# Fitting an antibody to a DUF7718 domain-containing protein

This site on a DUF7718 domain-containing protein mixes greasy side chains with charged and polar ones, across both strands and helices. A binder has to cover the nonpolar surface while leaving the polar groups with partners or access to water.

Target sequence: MRHVEFRRLLEDNIALRVEFDSERGRIIHFVAQLECQFDDDETWIAVVRYDTAHGYAHRDTMHPHQREEKTRMTMQDYNEAFTMAVNDIVGRRREYYRRYETWLKK

Starting antibody Fv: VH: QVQLQQSGAELMKPGASVKISCKATGYTFKSFTIAWVKQRPGHGLEWIGEIDALFGLANYNEKFKGKATFTADTSSNTAYMQLSSLTSEDSAVYYCARYDLMILAFDYWGQGTTLTVSS VL: DIQMTQTTSSLSASLGDRVTISCRASQDISKLLNWYQQKPDGTVKLLIYYASNLQSGVPSRFSGSGSGTDYSLTISNLEQEDIATYFCQQIKSLLSTFGGGTKLEIK

Predicted structure:
Amino acid sequence: MRHVEFRRLLEDNIALRVEFDSERGRIIHFVAQLECQFDDDETWIAVVRYDTAHGYAHRDTMHPHQREEKTRMTMQDYNEAFTMAVNDIVGRRREYYRRYETWLKK
Amino acid sequence: QVQLQQSGAELMKPGASVKISCKATGYTFKSFTIAWVKQRPGHGLEWIGEIDALFGLANYNEKFKGKATFTADTSSNTAYMQLSSLTSEDSAVYYCARYDLMILAFDYWGQGTTLTVSS
Amino acid sequence: DIQMTQTTSSLSASLGDRVTISCRASQDISKLLNWYQQKPDGTVKLLIYYASNLQSGVPSRFSGSGSGTDYSLTISNLEQEDIATYFCQQIKSLLSTFGGGTKLEIK
């Protein structure tokens, strides 16, 4: 079993955190998480999280003042789900940042 | 066999635009990102940016915003880079590469496309 | 931006030698570093990812090491086919950057 974990800076205040285990090139389970810093706070806050907890791939949308929203991913292949998750986080990082920032101000 | 086949060398005039293609075979195109890299003599390798093949979402090195535009066509398994408003500074070899997000590396590269912009 | 420095731009060695190529990052990159080989004809291949993981199909005489800001590529038992330019790349940030390259020549 191969274990991978890393944290990658997407912008000065936006990061991608990844953890996964794989066997023979196949992902057994993963986490891909968007983390952000807001205003002058040095705390990194989870904003979006993709993972395979509970035996299927899903996305959690974090809220500062409400319960997180869970959305099941339609893909059954964890390699495809992981790739989709990372691409979504990287490509929409600013959209997710601004959306969470708006929610924080309420 | 993973292979990235790029379009051939281009000779262009200043002010023109050019579109370089990168055709992928031997793997599931939509499962990987395509990165684009510029190499000029004396300047080494520069990451221009990348495009995911599934959603067509592009990320650009700020230096190349407005210069480079990426697209991907999943029906032909081909990625494209358009360079606009060409100058002599755009003369370089351009590579596409498959970006494997599970290893965070460019694991297969195209053969390179030489662009010459002459005044 | 994270800058990658390969202080040795050119290196000469004899067949069978052990060669070490160095790469330094301007800040910690947490082993998020790759090594590439560019042959004289322009062909580029991935050698090492995650600082020390050997890519499939790459000869075992290639190895990578390092952490933090300091990384190296080692070639043992140098062979004629190893004539190439070697580049490091950091992928810690989205804005990925490469070292300037180290050209290896055989005496």
């Amino acid at each position: 079993m191969r274990h991978v974990e890393f944290r990658r800076l997407l912008e000065d205040n936006i990061a991608l955190r990844v953890e996964f285990d794989s066997e023979r090139g196949r992902i057994i389970h993963f986490v891909a998480q968007l983390e952000c810093q807001f205003d002058d706070d040095e705390t990194w806050i989870a904003v979006v999280r993709y993972d395979t907890a509970h035996g299927y791939a899903h996305r959690d949308t974090m809220h500062p003042h409400q319960r997180e929203e869970k959305t099941r991913m339609t893909m059954q292949d964890y390699n495809e789900a992981f790739t989709m998750a990372v691409n979504d986080i990287v490509g929409r990082r600013r959209e997710y940042y601004r959306r969470y920032e708006t929610w924080l101000k309420k | 066999q993973v292979q990235l086949q790029q379009s051939g060398a281009e000779l262009m005039k200043p002010g023109a635009s050019v579109k370089i293609s990168c055709k992928a075979t031997g793997y599931t195109f939509k499962s990987f990102t395509i990165a684009w890299v510029k190499q000029r003599p004396g300047h080494g390798l520069e990451w221009i940016g990348e495009i995911d093949a599934l959603f067509g979402l592009a990320n650009y090195n700020e230096k190349f915003k407005g210069k480079a535009t990426f697209t991907a066509d999943t029906s032909s398994n081909t990625a494209y880079m358009q360079l606009s408003s060409l100058t002599s500074e755009d003369s370089a070899v351009y590579y596409c590469a498959r970006y494997d997000l599970m290893i965070l590396a460019f694991d297969y590269w195209g053969q390179g496309t030489t662009l010459t912009v002459s005044s | 931006d994270i800058q990658m420095t390969q202080t040795t731009s050119s290196l000469s060695a004899s067949l069978g030698d052990r060669v070490t190529i160095s790469c330094r990052a301007s800040q910690d990159i947490s082993k998020l570093l790759n090594w590439y080989q560019q042959k004289p004809d322009g062909t580029v291949k991935l050698l090492i990812y995650y600082a020390s993981n050997l890519q499939s199909g790459v000869p075992s005489r290639f190895s990578g090491s390092g952490s933090g800001t300091d990384y190296s590529l080692t070639i043992s038992n140098l062979e004629q086919e190893d004539i190439a330019t070697y580049f490091c790349q950091q992928i810690k940030s989205l804005l990925s950057t490469f070292g300037g390259g180290t050209k290896l020549e055989i005496k």

All structures and binding outcomes here are computed, and none has been checked by experiment. Numbering is sequential along each chain. Antibody residues are marked VH or VL, and unmarked residues belong to the target. Each trial modifies the working design, meaning the best one so far.

## Trial 1

What happens with isoleucine in place of VH Ala53, alanine in place of VH Leu101 and arginine in place of VL Ser93?

Prediction: The variant is a better predicted binder and becomes the working design. In CDR-L3, the serine only grazed the target, whereas VL Arg93 rests against Leu9 and forms a salt bridge with Asp12. VH Ala101 still meets Val86, and VH Ile53 makes no lasting contact. Elsewhere, VH Asp52 gains a hydrogen bond to Asn87. The charge pair plausibly helps, but no mutation is isolated.

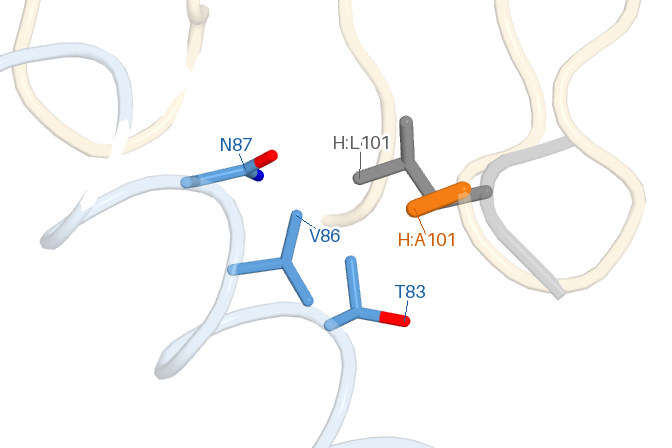
Alanine (orange) in place of VH Leu101 (gray), with target residues Thr83, Val86 and Asn87 (blue). The close-ups each come from a single predicted structure, whose polar contacts are dashed; only those that persist from model to model count as bonds in the text.

## Trial 2

How does the design fare with glutamine in place of VH Asp52 and glutamate in place of VL Leu94?

Prediction: It is predicted to bind more weakly, so both mutations are dropped. The hydrogen bond from VH position 52 shifts to the backbone of Asn87. VL Glu94 keeps the leucine's contacts with Leu9 and Leu10 and adds a salt bridge to the target's Arg93, which may not repay the cost of putting charge beside nonpolar Leu10.

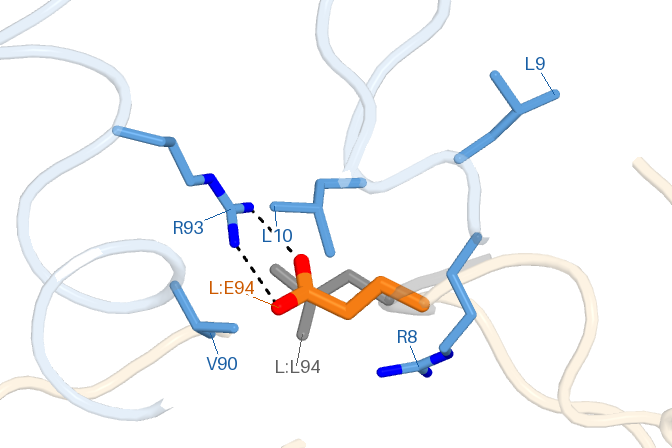
Glutamate in place of VL Leu94, with the target's Leu9, Leu10 and Arg93.

## Trial 3

What does methionine in place of VL Ile91 do?

Prediction: Predicted affinity increases, and the methionine is kept. Either residue hydrogen-bonds to Arg8 through its backbone. Around it, VH Leu104 now meets Arg8, VL Tyr49 bonds to Arg2, and VL Tyr50 trades a bond to the Glu5 backbone for contact with Val4. The flexible, unbranched side chain may let its neighbours settle differently.

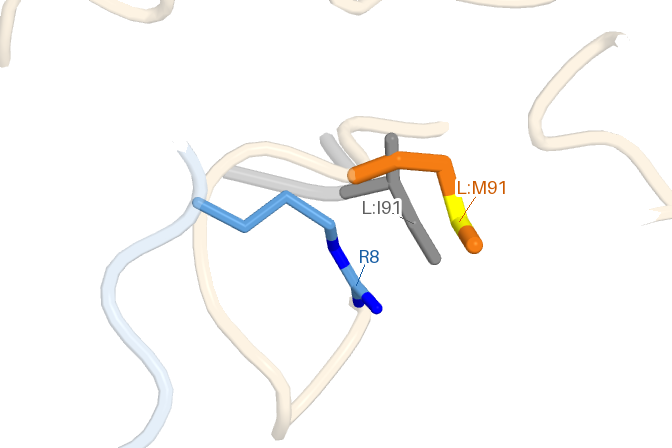
Methionine in place of VL Ile91, beside Arg8.

## Trial 4

What follows from phenylalanine in place of VH Ser31 and tyrosine in place of VH Phe55?

Prediction: Predicted affinity is about unchanged, and neither is kept. VH Phe31 reaches from CDR-H1 to lie against Glu80 and Met84, while VH Tyr55 preserves the contacts with Met84, Asn87 and Asp88. Extra contact need not bring a gain.

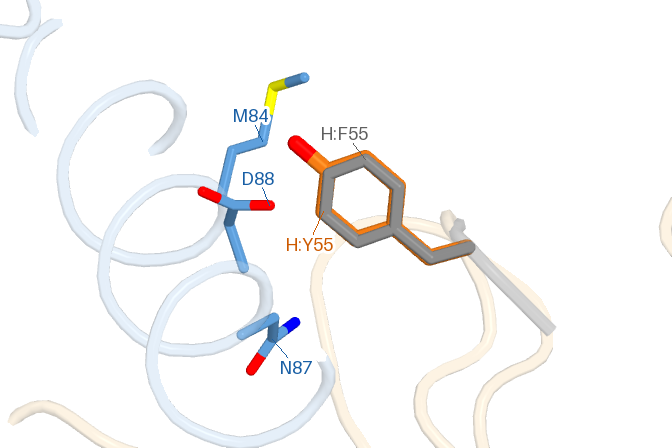
Tyrosine in place of VH Phe55, with Met84, Asn87 and Asp88.

## Trial 5

What about aspartate in place of VH Glu50 and methionine in place of VL Leu94?

Prediction: This is a far poorer predicted binder and is set aside. Previously, VH Glu50 skimmed Val90, while VL Leu94 bonded to the Leu9 backbone and lay against Leu10. The variant cannot be placed reliably on the target, so its contacts offer no explanation.

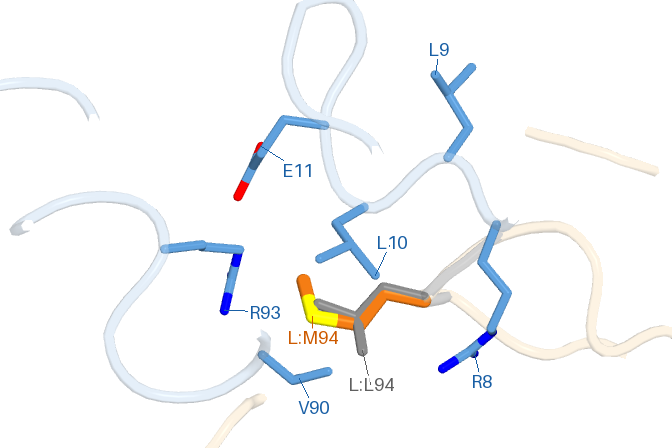
Methionine in place of VL Leu94, overlaid on the earlier design's pose near Leu9, Leu10 and Val90.

## Trial 6

What is the effect of histidine in place of the framework residue VL Tyr49?

Prediction: The variant is predicted to bind about equally well, and tyrosine stays. The shorter histidine loses the hydrogen bond to Arg2, and VL Tyr50 leaves Val4 and Phe6. These contacts appear dispensable here.

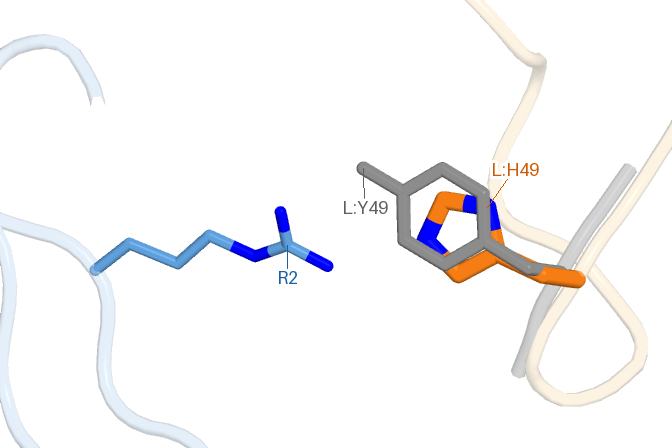
Histidine in place of VL Tyr49, near Arg2.

## Trial 7

How do threonine in place of VH Met102 and tryptophan in place of VL Leu32 affect the design?

Prediction: Predicted affinity decreases sharply, and both are discarded. The CDR-H3 methionine nestled among Phe20, Ile27, Asn79 and Phe82, but threonine reaches only the phenylalanines. VL Trp32 still meets Phe6, though VL Tyr49 and VL Tyr50 lose contacts. An underfilled hydrophobic patch, crowding by tryptophan or both could be responsible.

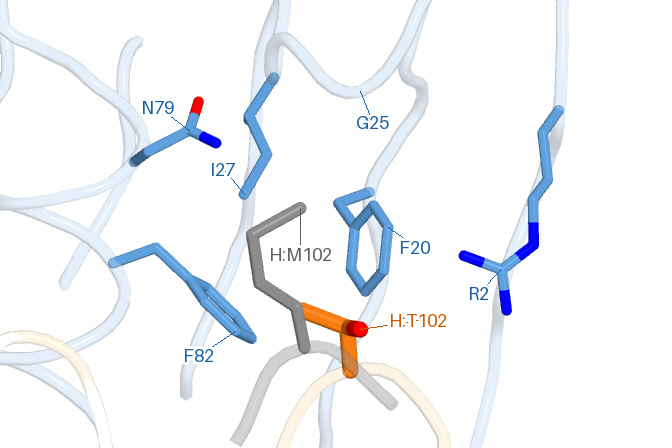
Threonine in place of VH Met102, with Phe20, Ile27, Asn79 and Phe82.

## Trial 8

What happens with histidine in place of VH Phe55?

Prediction: It is a comparable predicted binder, so the working design stands. Histidine retains Asp88 but gives up Met84 and Asn87, suggesting that this CDR-H2 position tolerates a smaller, more polar ring.

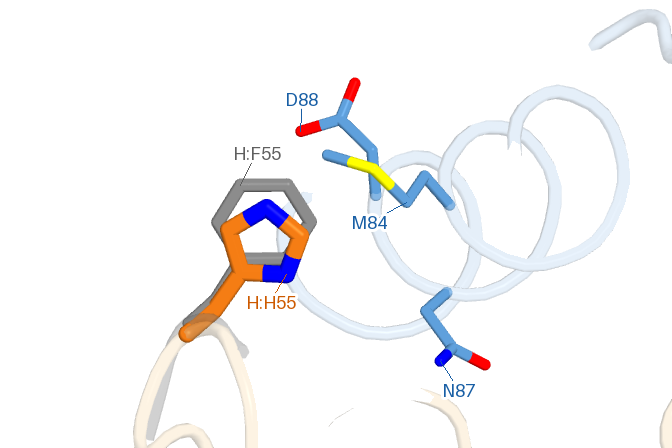
Histidine in place of VH Phe55, with Met84, Asn87 and Asp88.

## Trial 9

What comes of phenylalanine in place of both VH Tyr99 and VH Leu104, with valine in place of VL Leu94?

Prediction: The variant is predicted to bind far worse and is dropped. VH Phe104 adds contact with Leu16 and Val18, and VH position 99 remains at the fringe of Arg8. However, VL Val94 loses the backbone bond to Leu9, and VH Asp52 its bond to Asn87. The added bulk or valine's branching may disturb the alignment.

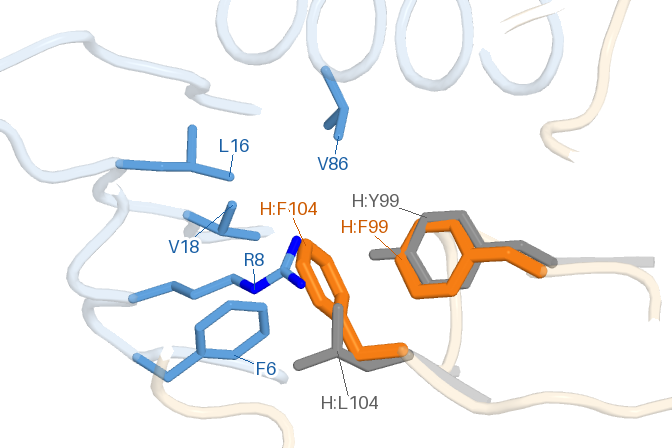
Phenylalanine in place of VH Leu104 and VH Tyr99, with Phe6, Arg8, Leu16 and Val18.

## Trial 10

What does glutamate in place of VL Leu94 do on its own?

Prediction: The design is predicted to bind much more weakly, so leucine stays. The salt bridge to the target's Arg93 forms again, and the Leu9 and Leu10 contacts persist. Yet VL Arg93 loses its backbone bond to Arg8, and VL Tyr50 leaves Val4 and Phe6. Stripping water from a carboxylate beside Leu10 probably costs more than the bridge returns.

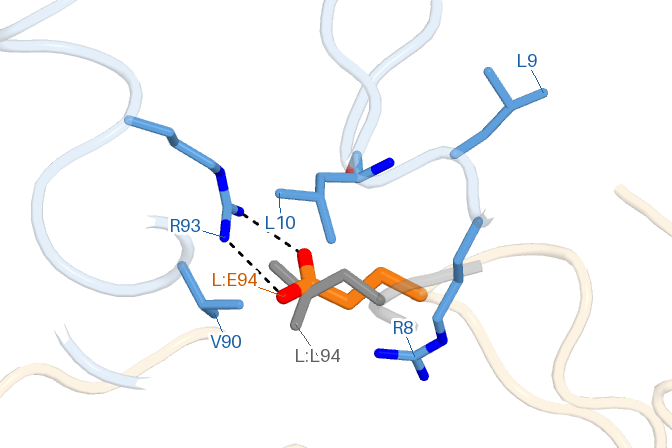
Glutamate in place of VL Leu94, with the target's Arg8, Leu10 and Arg93.

## Trial 11

How does aspartate in place of VL Leu32 fare?

Prediction: Predicted affinity decreases, and the mutation is not kept. The CDR-L1 leucine leaned on Phe6, whereas aspartate only brushes Phe6 and Arg7. A short, charged side chain seems a poor cover for an aromatic ring.

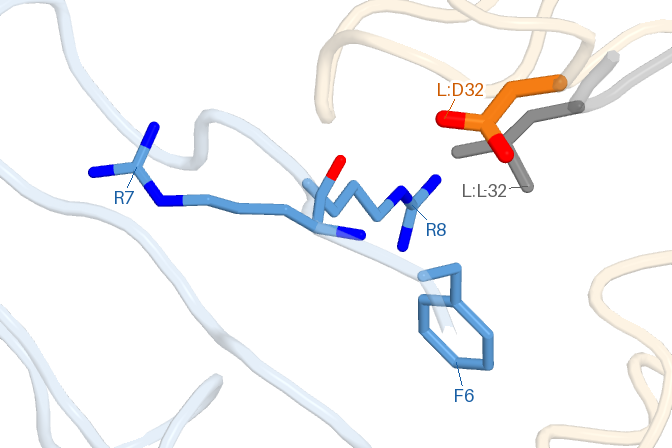
Aspartate in place of VL Leu32, with Phe6, Arg7 and Arg8.

## Trial 12

What results from tyrosine in place of VH Phe32 and isoleucine in place of VH Leu54?

Prediction: The variant is predicted to bind more tightly, and both mutations join the working design. VH Ile54 keeps Met84 and adds Thr83, although VH Asp52 loses its hydrogen bond to Asn87. VH position 32 has no persistent target contact either way. Isoleucine may fit the helix better, but tyrosine could contribute indirectly.

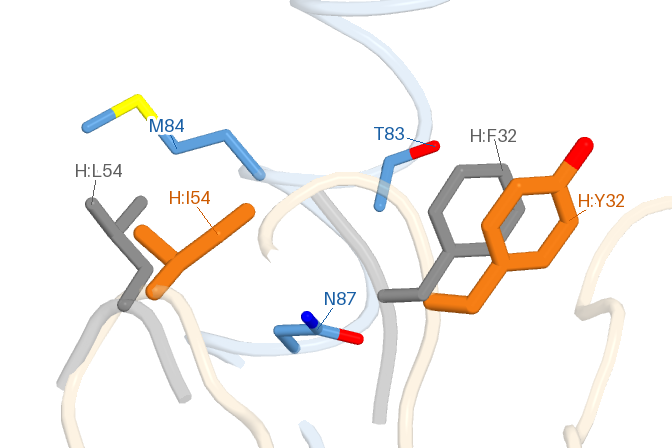
Isoleucine in place of VH Leu54 and tyrosine in place of VH Phe32, with Thr83, Met84 and Asn87.

## Trial 13

What about glutamine in place of VH Tyr99?

Prediction: Predicted affinity holds roughly steady, and tyrosine is retained. Glutamine gives up a glancing contact with Arg8, while VH Ala101 gains one with Phe82. The ring appears to contribute little directly.

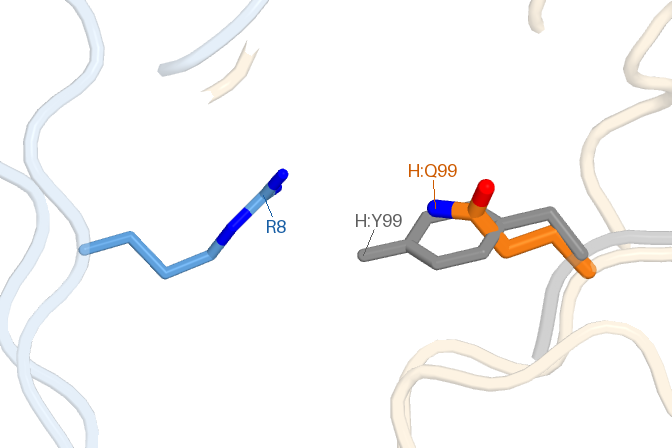
Glutamine in place of VH Tyr99, with Arg8.

## Trial 14

What happens with tryptophan in place of VH Phe55, glutamate in place of VH Tyr99 and lysine in place of VH Met102?

Prediction: The variant is predicted to bind about as well, and none is adopted. VH Trp55 adds a hydrogen bond to the Met84 backbone, VH Thr33 and VH Asp52 bond to Asn87, and VH Glu99 finds no stable partner. VH Lys102 keeps Phe20, Ile27 and Phe82, presumably through its long hydrocarbon stem. Gains and costs may cancel.

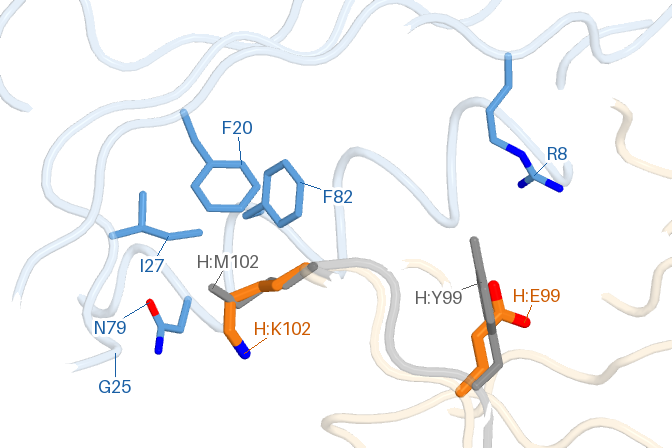
Lysine in place of VH Met102 and glutamate in place of VH Tyr99, with Arg8, Phe20, Ile27 and Phe82.

## Trial 15

What if lysine in place of VH Met102 comes with phenylalanine in place of VL Leu32?

Prediction: This is a poorer predicted binder, so the working design is unchanged. The lysine now misses Ile27. VL Phe32 touches Arg7 as well as Phe6, but VL Tyr50 loses Val4 and Phe6. Since lysine was tolerated in other company, it cannot simply take the blame.

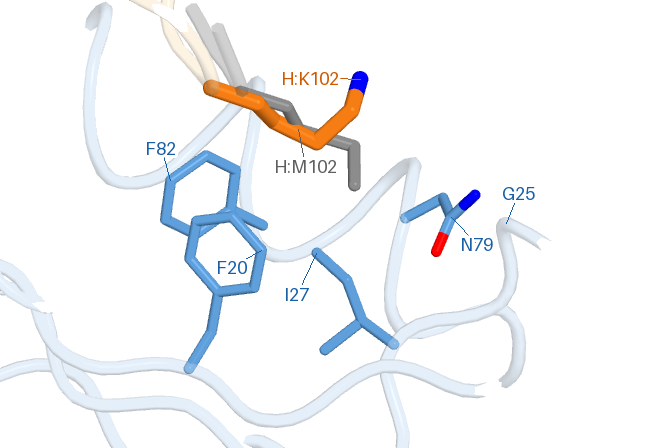
Lysine in place of VH Met102, with Phe20, Ile27 and Phe82.

## Trial 16

How does phenylalanine in place of VH Leu104 behave alone?

Prediction: The design is predicted to bind worse, and leucine remains. The ring keeps Phe6 but loses Arg8. Other contacts rearrange, with VH Ile54 leaving Thr83 and VH Met102 reaching Asn79, which suggests that the larger side chain shifts the fit.

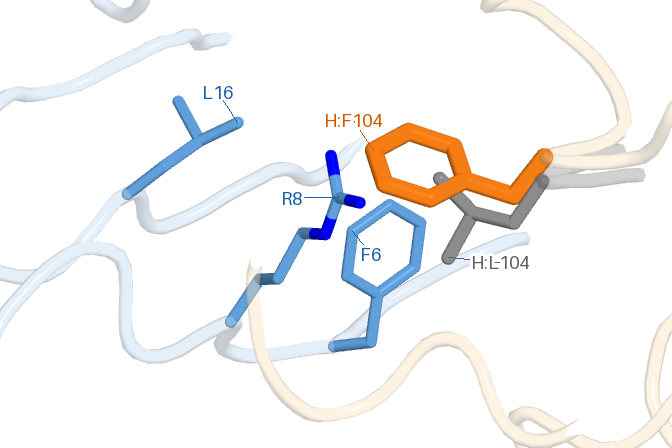
Phenylalanine in place of VH Leu104, with Phe6, Arg8 and Leu16.

## Trial 17

What follows from valine in place of VH Thr33, glutamate in place of VL Met91 and serine in place of VL Lys92?

Prediction: Predicted affinity decreases greatly, and all three are dropped. VL Glu91 gains a salt bridge to Arg8. VL Ser92 keeps the backbone pairing with Leu9 but loses lysine's bond to the Arg7 backbone. VH position 33 still hardly reaches Asn87. The lost bond or the burial of charge may outweigh the bridge.

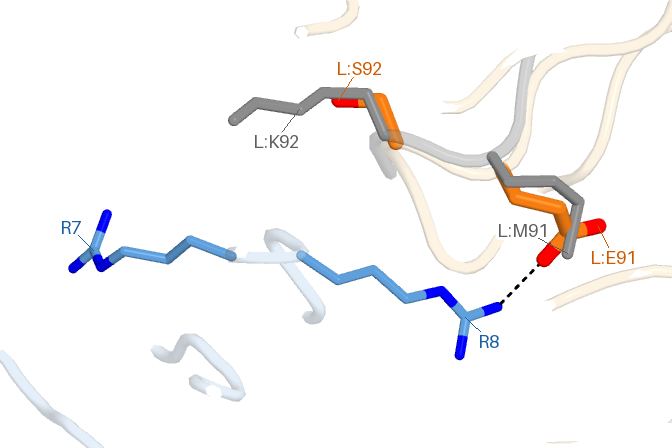
Serine in place of VL Lys92 and glutamate in place of VL Met91, with Arg7 and Arg8.

## Trial 18

What comes of arginine in place of VH Ala101, asparagine in place of VL Arg93 and tyrosine in place of VL Leu94?

Prediction: The variant is a much poorer predicted binder and is not kept. No trustworthy arrangement of the complex emerges, so its contacts are unknown. Asparagine lacks the charge that paired with Asp12, and the larger residues might crowd Val86 and Leu10, but these causes are conjecture.

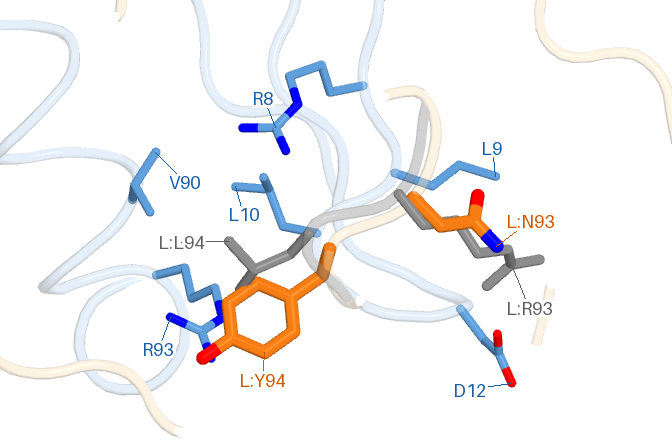
Tyrosine in place of VL Leu94 and asparagine in place of VL Arg93, overlaid on the earlier design's pose near Leu9, Leu10 and Asp12.

## The design and its lessons

The best design comes from trial 12 and is predicted to bind far better than the start, with a confidently modelled interface. It carries VH Tyr32, VH Ile53, VH Ile54, VH Ala101, VL Met91 and VL Arg93.

Final sequences: VH: QVQLQQSGAELMKPGASVKISCKATGYTFKSYTIAWVKQRPGHGLEWIGEIDIIFGLANYNEKFKGKATFTADTSSNTAYMQLSSLTSEDSAVYYCARYDAMILAFDYWGQGTTLTVSS VL: DIQMTQTTSSLSASLGDRVTISCRASQDISKLLNWYQQKPDGTVKLLIYYASNLQSGVPSRFSGSGSGTDYSLTISNLEQEDIATYFCQQMKRLLSTFGGGTKLEIK

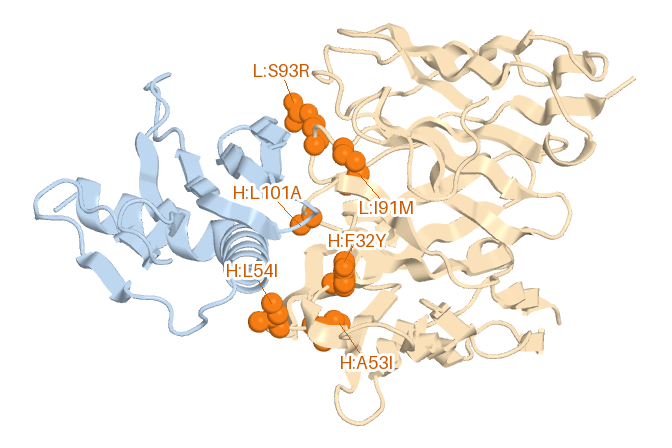
The whole final complex, with the target pale blue, the binder pale orange and side chains that differ from the start as orange spheres.

The predictions favor a CDR-L3 whose backbone, at VL positions 91 to 94, hydrogen-bonds along the target strand at Arg8 and Leu9. The preferred side chains are flexible VL Met91, long VL Lys92 reaching the Arg7 backbone, positive VL Arg93 opposite Asp12 and nonpolar VL Leu94 against Leu10.

They also favor medium-sized aliphatic residues around Phe6, as in VL Leu32 and VH Leu104, and a long side chain such as VH Met102 among Phe20, Ile27 and Phe82. Along the helix, VH Ile54 covers Thr83 and Met84, while VH position 55 accepts several kinds of ring.

The predictions argue against acidic residues at VL positions 32 and 94 and against phenylalanine at VH position 104. Every variant that replaces VL Leu94 is predicted to bind worse, even when it gains a salt bridge, so a new charge pair is best sought where it leaves the nonpolar fit intact.